The starting design was an antibody Fv set against a bacterial glyoxalase, with loops from both chains spread across the enzyme's surface.

Target: MPPDSAAPRRAPSARASTEFLGFEHVQIVIPDGEERRAREFYVDVLGFTEIVRPESLGGTGGGWFRNGAVQLHLGAARDFHPASKAHPAWIVPDLADLVARCETAGRTIESAVPLPGFERVHVYDPFGNRLELMERTA

Starting design: VH: EVQLQQSGPDLVKPGASVKISCKTSGYINTGYNFHWVKQSHGKSLEWIGGITRIRGYTSYNQKFKDKATMTVDKSSSTGYMELRSLTSEDSAVYYCTRLAELEDGSFVILYWGQGTLVTVSS VL: DIQMTQTTSSLSASLGDRVTITCSASQGPIYFLNWYQQKPDGTVKLLIYYITKLESGVPSRFSGSGSGTDYSLTISNLEPEDIATYYCQQSMLNPYTFGGGTKLEIK

The predicted pose of the binder on its target:
Amino acid sequence: MPPDSAAPRRAPSARASTEFLGFEHVQIVIPDGEERRAREFYVDVLGFTEIVRPESLGGTGGGWFRNGAVQLHLGAARDFHPASKAHPAWIVPDLADLVARCETAGRTIESAVPLPGFERVHVYDPFGNRLELMERTA
Amino acid sequence: EVQLQQSGPDLVKPGASVKISCKTSGYINTGYNFHWVKQSHGKSLEWIGGITRIRGYTSYNQKFKDKATMTVDKSSSTGYMELRSLTSEDSAVYYCTRLAELEDGSFVILYWGQGTLVTVSS
Amino acid sequence: DIQMTQTTSSLSASLGDRVTITCSASQGPIYFLNWYQQKPDGTVKLLIYYITKLESGVPSRFSGSGSGTDYSLTISNLEPEDIATYYCQQSMLNPYTFGGGTKLEIK
Repeated sequence: MPPDSAAPRRAPSARASTEFLGFEHVQIVIPDGEERRAREFYVDVLGFTEIVRPESLGGTGGGWFRNGAVQLHLGAARDFHPASKAHPAWIVPDLADLVARCETAGRTIESAVPLPGFERVHVYDPFGNRLELMERTA
Repeated sequence: EVQLQQSGPDLVKPGASVKISCKTSGYINTGYNFHWVKQSHGKSLEWIGGITRIRGYTSYNQKFKDKATMTVDKSSSTGYMELRSLTSEDSAVYYCTRLAELEDGSFVILYWGQGTLVTVSS
Repeated sequence: DIQMTQTTSSLSASLGDRVTITCSASQGPIYFLNWYQQKPDGTVKLLIYYITKLESGVPSRFSGSGSGTDYSLTISNLEPEDIATYYCQQSMLNPYTFGGGTKLEIK
């Protein structure tokens, strides 16, 4: 049989079988040059801790952050516009406390449609990025 | 159609309190905030604050923090705002409003009540 | 606090005119910039939200524009029912704030 000079493309499985193992991070976009205002909110109000961004990735602006199992990347963009609908949703142990911190920092708390098993609200960061904060109910 | 019906006008004396009610009729998603807005005679609109319907979380304009108290009745579509220690500077029309989520996911103050005139007289 | 300024408090125009109402913010950008119409009877309704988005049921002769700290509401073909006061409003930062209003009259 003559050799095939290129390996055939692998045919995909008839149905999706890959198990997703979780989120490694979520990225939120911020306006270029606004990293200080972003830290005032994500670190000082929401309680994230800044972590080292590998120098091998190059570039500047933004930053990497963690709170518990949640990793957040802030990406700086020059043509920033917030999305009106797209957002992350984070589960927190004490929603009332976090809401109080957000209000004290001048963030208005918006209602959300009830979701079974959760209490939840929406809040916006200083740039209009939509965030959902949730607490499991017993 | 969503409508907000506010309690009628009040003539009150200095130092008194007034409580304005705002009842929602028509179909509305139960998760949306009440917001309150003041309009002094011939002047601009001032946002007083907002309150979430389910948990009653509040966001106040600091200017009104010692003047206004917002509450909600969890079992009904009724919000309340109490104004205390009234002075002539509190004479205004007070609007009840409600936030809505629009089709593109935006949250905006959409529904407005008819306004409640409060007059503080000597 | 973010102050919203509408320097024109009163504006007269003829039916059919193109009218532009301006609004400036003390700081920006204001992504959550809305426009409200208050009729003489006190009725208030949303016209434009998030700078450029037209609310359902609002005539297409209304449009919004702007960026940074400067924003505009335009009425492209003035009609008699457009007699009202127009307010810009921001919801980026507590307290939410309104402009001083621009009263539109028909000559």

The heavy chain lay along target residues Ile109 to Val113 and reached toward Glu119 and Arg130, while the light chain covered Phe80 to Pro82, Gly106, Thr108 and Phe127. H: and L: mark heavy and light residues, numbered sequentially along each chain; unprefixed residues belong to the target.

All structures and binding effects described here were predicted by computation rather than measured. Each mutant was compared with the template, the best design up to that point.

## L:Tyr31

The first edit was L:tyrosine 31 to glycine. The tyrosine lay against Phe80, His81 and Pro82 and hydrogen-bonded to the Phe80 backbone. Predicted binding was weaker, and the template stayed. The mutant could not be placed reliably, but glycine has no side chain, so losing the ring's cover over this loop was the likely cost.

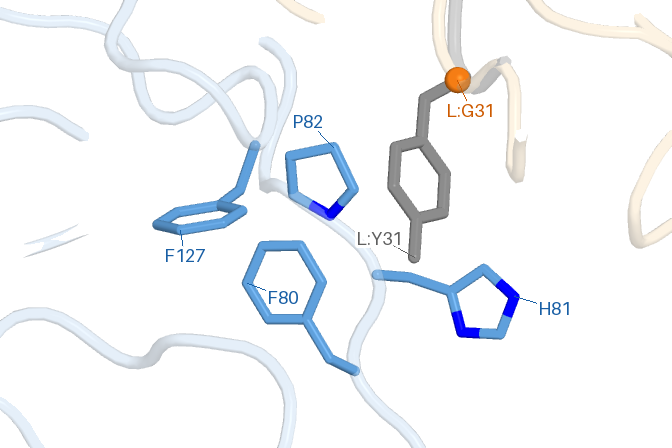
L:Tyr31 (old side chain, gray) to glycine (new residue, orange), overlaid on the earlier pose near target Phe80, His81 and Pro82 (blue). Only one of the repeated predictions is pictured each time, with dashes for its possible hydrogen bonds; the discussion ignores those that don't recur across predictions.

## H:Thr52 and H:Phe107

This mutant combined H:threonine 52 to leucine with H:phenylalanine 107 to leucine. The threonine touched Ile109, and the phenylalanine met His122, Tyr124 and Arg130. The pair was computed to be unfavorable and was dropped. No dependable pose emerged, and the added bulk at one site could not be separated from the lost ring at the other.

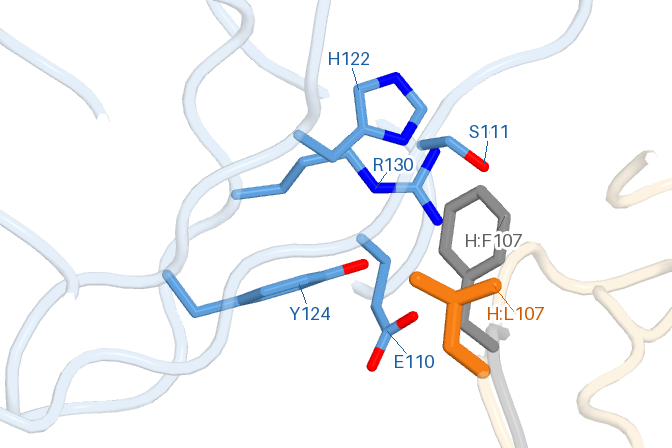
H:Phe107 to leucine, with His122, Tyr124 and Arg130.

## H:Glu103

H:glutamate 103 to proline replaced a residue that only grazed Lys85. Predicted binding was about the same, so the template was kept. The proline's backbone hydrogen-bonded to Lys85, an interaction that needs no particular side chain, which suggested that the glutamate's charge contributed little.

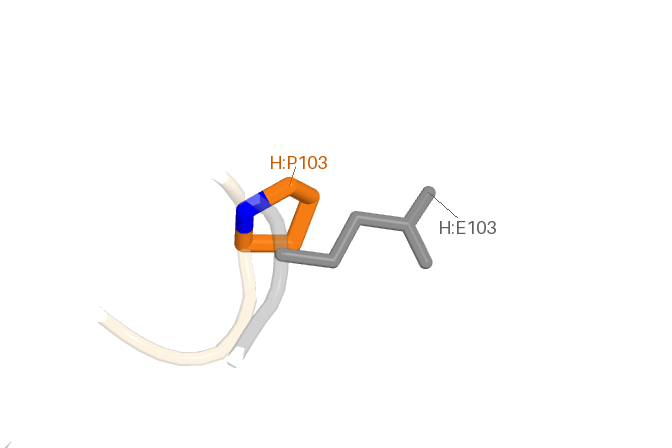
H:Glu103 to proline, with no target residue close enough to show.

## H:Arg55 and H:Ala100

Next came H:arginine 55 to phenylalanine together with H:alanine 100 to glutamate. The arginine formed a salt bridge with Glu119, while the alanine had no consistent partner on the target. The mutant was predicted to bind more tightly and became the template.

H:Phe55 rested against Glu119, and H:Glu100 stayed out of regular contact. H:Asn33 lost hydrogen bonds to Ile109 and Glu110, but H:His35 bonded to Glu110, H:Thr52 moved against it, and H:Trp47 met Thr108. The interface may have settled into a better fit, though neither edit could be credited alone.

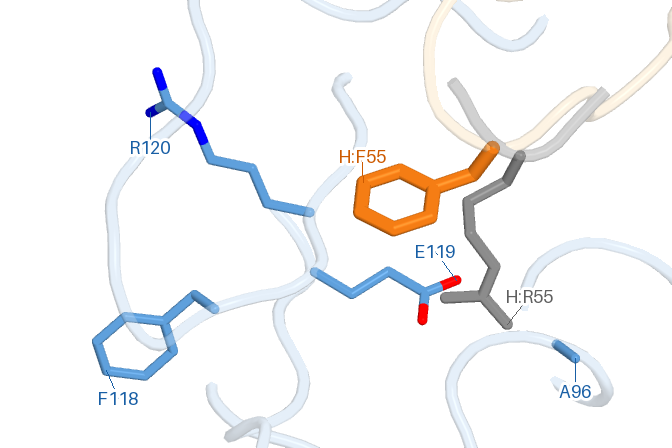
H:Arg55 to phenylalanine, with Phe118, Glu119 and Arg120.

## H:Tyr57 and L:Tyr96

H:tyrosine 57 to isoleucine was paired with L:tyrosine 96 to tryptophan. The heavy-chain tyrosine covered Ala96, Val99 and Val121 and hydrogen-bonded to Glu119; the light-chain one touched Thr108 and bonded to Glu110. Predicted binding was much weaker, and both edits were discarded. The pose was uncertain. Each edit removed a hydroxyl serving a target glutamate and changed the side chain's shape, so either could have contributed.

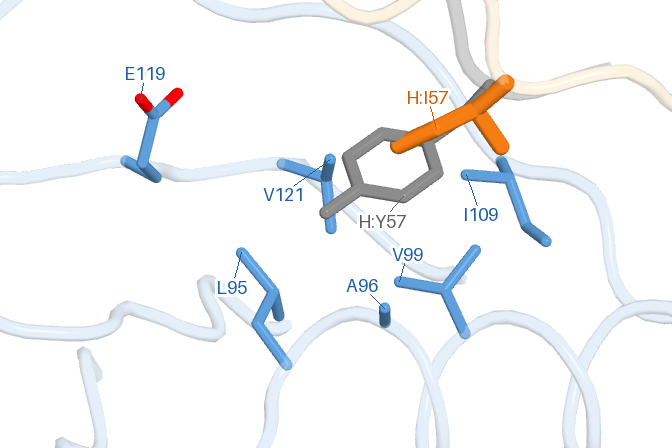
H:Tyr57 to isoleucine, with Ala96, Val99, Glu119 and Val121.

## L:Met92

L:methionine 92 to leucine altered a side chain resting on Phe127. The edit was expected neither to help nor to hurt and was not adopted. Leucine only brushed Pro126, Phe127 and Gly128, so close packing here seemed to matter little.

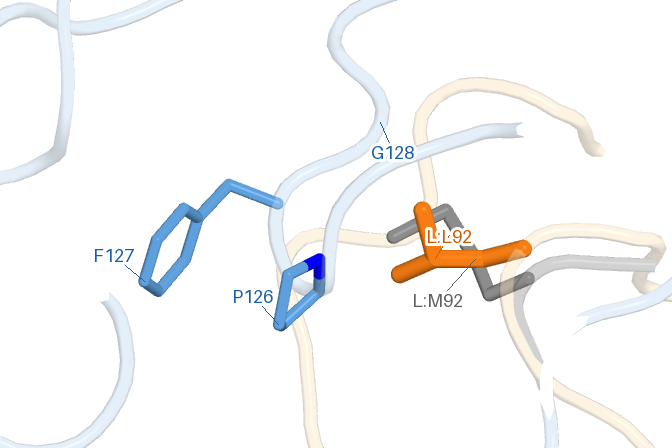
L:Met92 to leucine, with Pro126, Phe127 and Gly128.

## H:Asp104

The edit was H:aspartate 104 to tryptophan, at a residue whose backbone hydrogen-bonded to Ser84 and Lys85. This mutant was predicted to bind far worse and was set aside. It had no trustworthy pose, but a bulky ring may have disturbed the loop shape those bonds required.

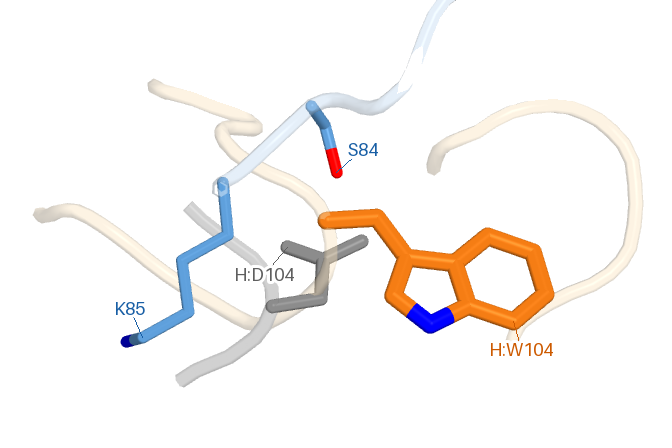
H:Asp104 to tryptophan, overlaid on the earlier pose, with Ser84 and Lys85.

## H:Gly31

H:glycine 31 to arginine added a long side chain where the binder skimmed Ser111 through Pro114. It was computed to be strongly unfavorable, leaving the template unchanged. The arginine lay against Val113, and H:Asn33 regained its bond to Glu110. Those contacts did not explain the loss; perhaps the loop needed glycine's small size or flexibility.

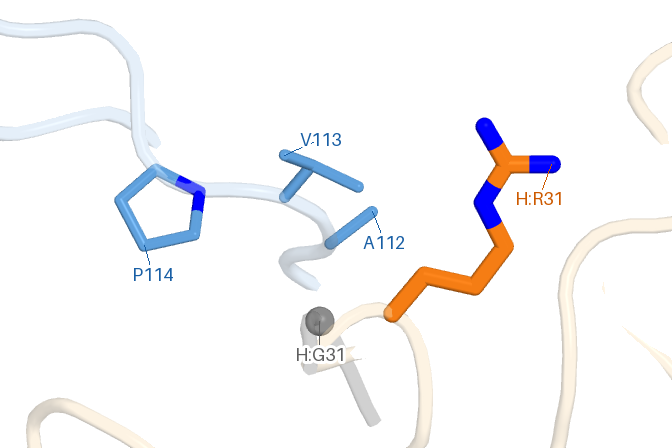
H:Gly31 to arginine, with Ala112, Val113 and Pro114.

## L:Leu93

With L:leucine 93 to glutamine, the edit fell on a residue in faint contact with Arg107. Predicted binding was stronger, and this mutant became the template.

The glutamine lightly touched Gly106, Arg107 and Thr108. Elsewhere, H:Tyr32 settled against Ser111 through Val113, while H:Phe107 left Ala112 and L:Tyr50 lost a bond to Pro82. A polar amide probably suited this polar stretch better than leucine did.

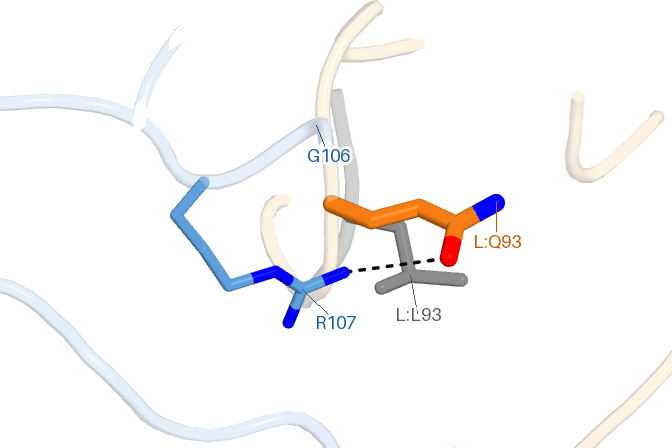
L:Leu93 to glutamine, with Gly106 and Arg107.

## L:Asn94

L:asparagine 94 to tyrosine changed a residue that sat against Gly106, bonded backbone to backbone. The edit was expected to hurt and was not kept. Tyrosine preserved that bond, reached Glu103, Arg107 and Thr108, and bonded to the Ile109 backbone. However, H:Tyr32 lost its hold on Ser111 through Val113. Making room for the ring may have shifted the binder, offsetting the local gains.

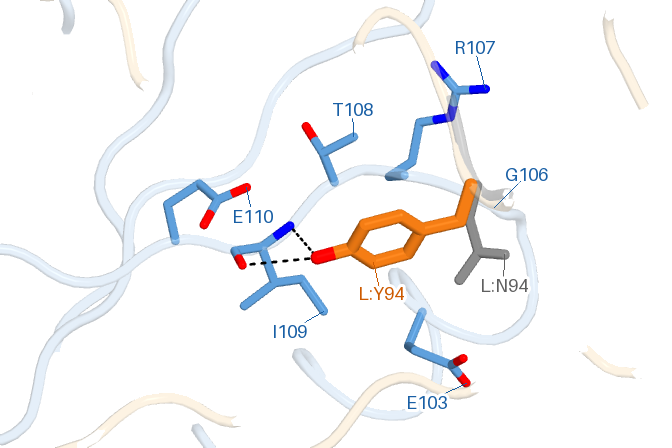
L:Asn94 to tyrosine, with Glu103 and Gly106 through Glu110.

## H:Thr52

H:threonine 52 to isoleucine was tried alone, with the threonine now lying against Glu110 and Ser111. The mutant was predicted to bind much more weakly, so the template stood. Isoleucine met Ile109 and bonded to Ser111 through its backbone, while H:Tyr32 again lost contact. Along with the earlier leucine mutant, this suggested that a larger, greasier side chain fitted poorly here.

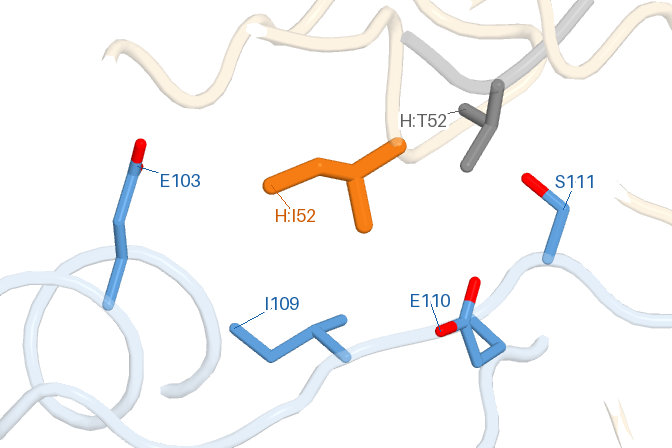
H:Thr52 to isoleucine, with Ile109, Glu110 and Ser111.

## H:Glu101

H:glutamate 101 to threonine replaced a salt-bridge partner of Arg130. The edit was computed to be favorable and was carried into the template.

Threonine made only glancing contact with Ser111 and Arg130. H:Asn33 gained hydrogen bonds to Glu110 and Ser111, and H:Phe107 reached Thr108, although H:Tyr32 came away. A smaller, neutral residue may have eased the approach to acidic Glu110. H:Tyr32's contacts were apparently not essential, so their loss was at most part of the earlier setbacks.

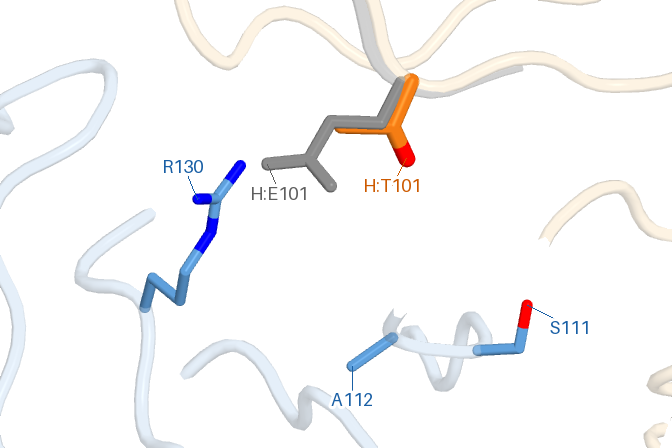
H:Glu101 to threonine, with Ser111, Ala112 and Arg130.

## L:Asn94 revisited

L:asparagine 94 to tyrosine was repeated on the new template, where the asparagine still held Gly106. Predicted binding was far weaker, and the asparagine stayed. This time no reliable pose was found, consistent with the ring being hard to accommodate.

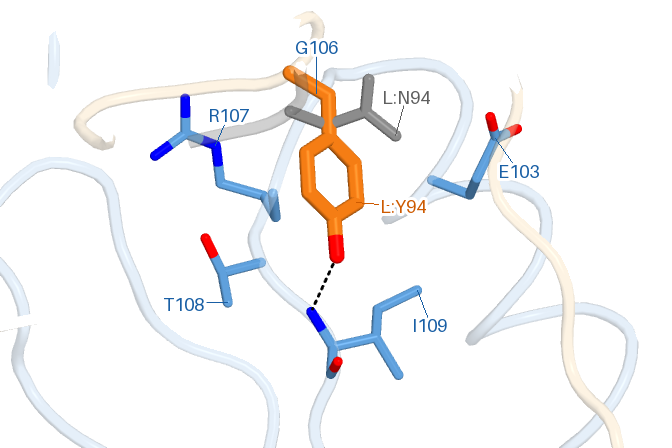
L:Asn94 to tyrosine, with Glu103 and Gly106 through Ile109.

## L:Tyr96

L:tyrosine 96 to tryptophan was now made by itself. The tyrosine touched Thr108 and hydrogen-bonded to Glu110. The mutant was predicted to bind worse and was dropped. Tryptophan touched and bonded to Thr108, but Glu110 lost its bonds to this position and H:His35, and Thr108 lost those to the backbones of L:Met92 and L:Gln93. The wider ring probably disrupted this network.

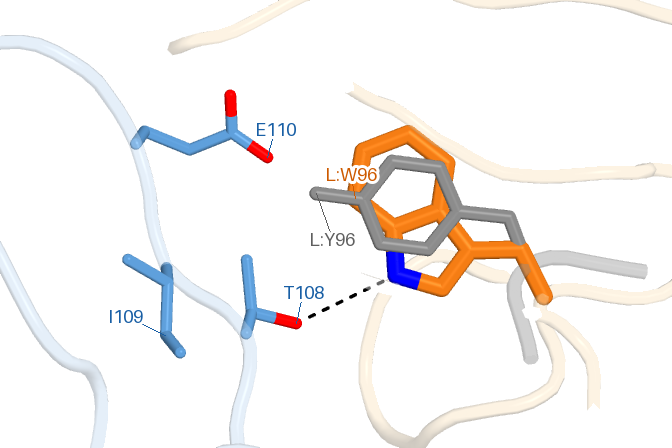
L:Tyr96 to tryptophan, with Thr108, Ile109 and Glu110.

## H:Phe107

H:phenylalanine 107 to proline removed a ring that now spanned Thr108, Glu110 and Tyr124. It was expected to hurt substantially and was not retained. Proline reached only Tyr124, and L:Gln93 lost its backbone bond to Thr108. The compact residue probably left this space underfilled.

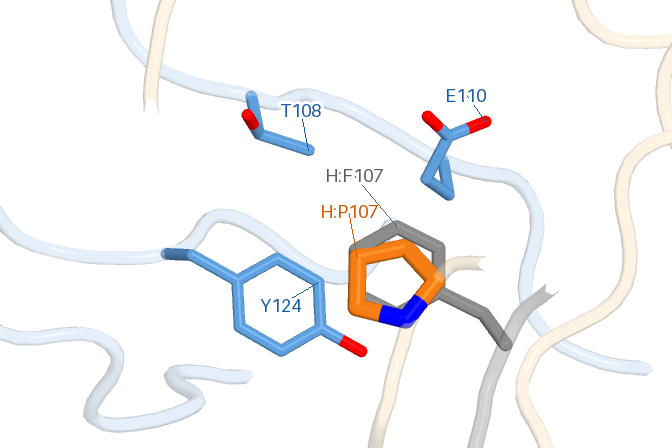
H:Phe107 to proline, with Thr108, Glu110 and Tyr124.

## H:Phe107 again

The same ring, between Thr108, Glu110 and Tyr124, was edited with H:phenylalanine 107 to serine. This was computed to be highly unfavorable, and phenylalanine remained. Serine hydrogen-bonded to Glu110, but H:His35 lost its own bond there, and the backbones of L:Ser91 and L:Met92 released Thr108. Taken with the proline and leucine mutants, this pointed to a need for a broad aromatic side chain.

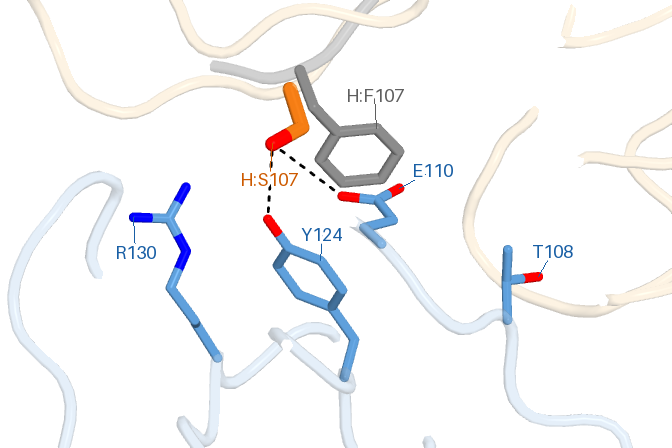
H:Phe107 to serine, with Thr108, Glu110, Tyr124 and Arg130.

## H:Leu99

H:leucine 99 to serine changed a side chain that leaned on Glu110. Predicted binding was essentially unchanged, and leucine was kept. Serine hydrogen-bonded to Glu110, while H:Tyr32 and H:Asn33 gained bonds to Ser111. The new polar contacts may have roughly balanced the lost packing.

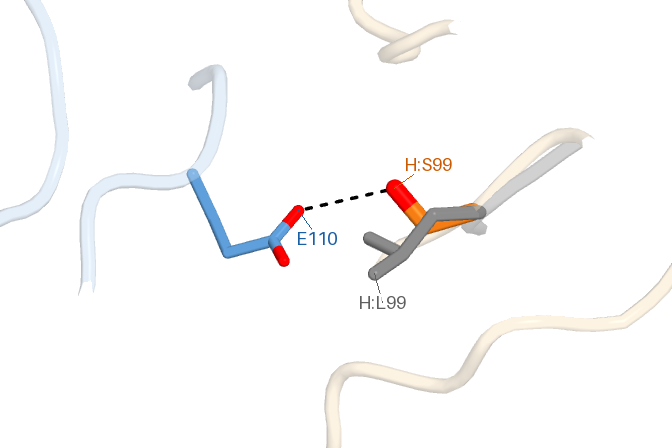
H:Leu99 to serine, with Glu110.

## The final design

The best design came from the H:Thr101 mutant and carried H:Phe55, H:Glu100, H:Thr101 and L:Gln93. It was predicted to bind far better than the start, with a confidently modelled interface in which L:Gln93 hydrogen-bonded to Arg107.

Final design: VH: EVQLQQSGPDLVKPGASVKISCKTSGYINTGYNFHWVKQSHGKSLEWIGGITRIFGYTSYNQKFKDKATMTVDKSSSTGYMELRSLTSEDSAVYYCTRLETLEDGSFVILYWGQGTLVTVSS VL: DIQMTQTTSSLSASLGDRVTITCSASQGPIYFLNWYQQKPDGTVKLLIYYITKLESGVPSRFSGSGSGTDYSLTISNLEPEDIATYYCQQSMQNPYTFGGGTKLEIK

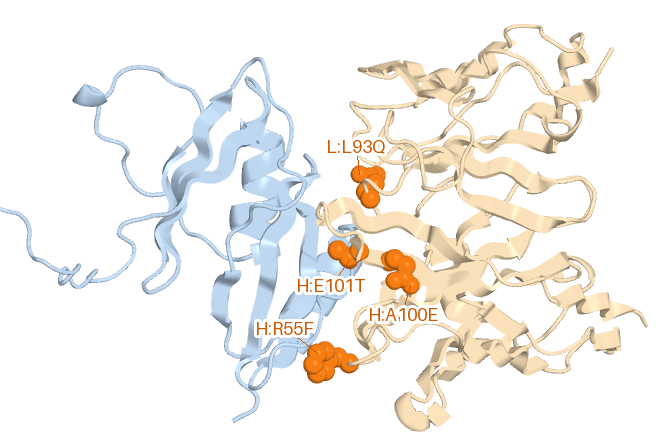
The final complex, with the target pale blue, the binder pale orange and side chains differing from the start as orange spheres.

## What this target wanted

The predictions favored a close fit along Gly106 to Ser111. H:Asn33, H:His35 and L:Tyr96 supplied hydrogen bonds to Glu110, the backbone of L:Ser91 through L:Gln93 held Thr108, and L:Asn94 held Gly106. Aromatic rings carried the packing: H:Phe107 between Thr108, Glu110 and Tyr124, L:Tyr31 over Phe80 to Pro82, and H:Tyr57 over Ala96, Val99 and Val121, though that last ring was never edited alone.

Neutral polar side chains were favored at H:101 and L:93, and the starting salt bridges to Glu119 and Arg130 appeared dispensable. H:99, H:103 and L:92 tolerated the substitutions tried. The predictions argued against shrinking the rings at H:107 and L:31, and against adding bulk at H:31, H:52, H:104, L:94 or L:96, even where the larger residue made new contacts.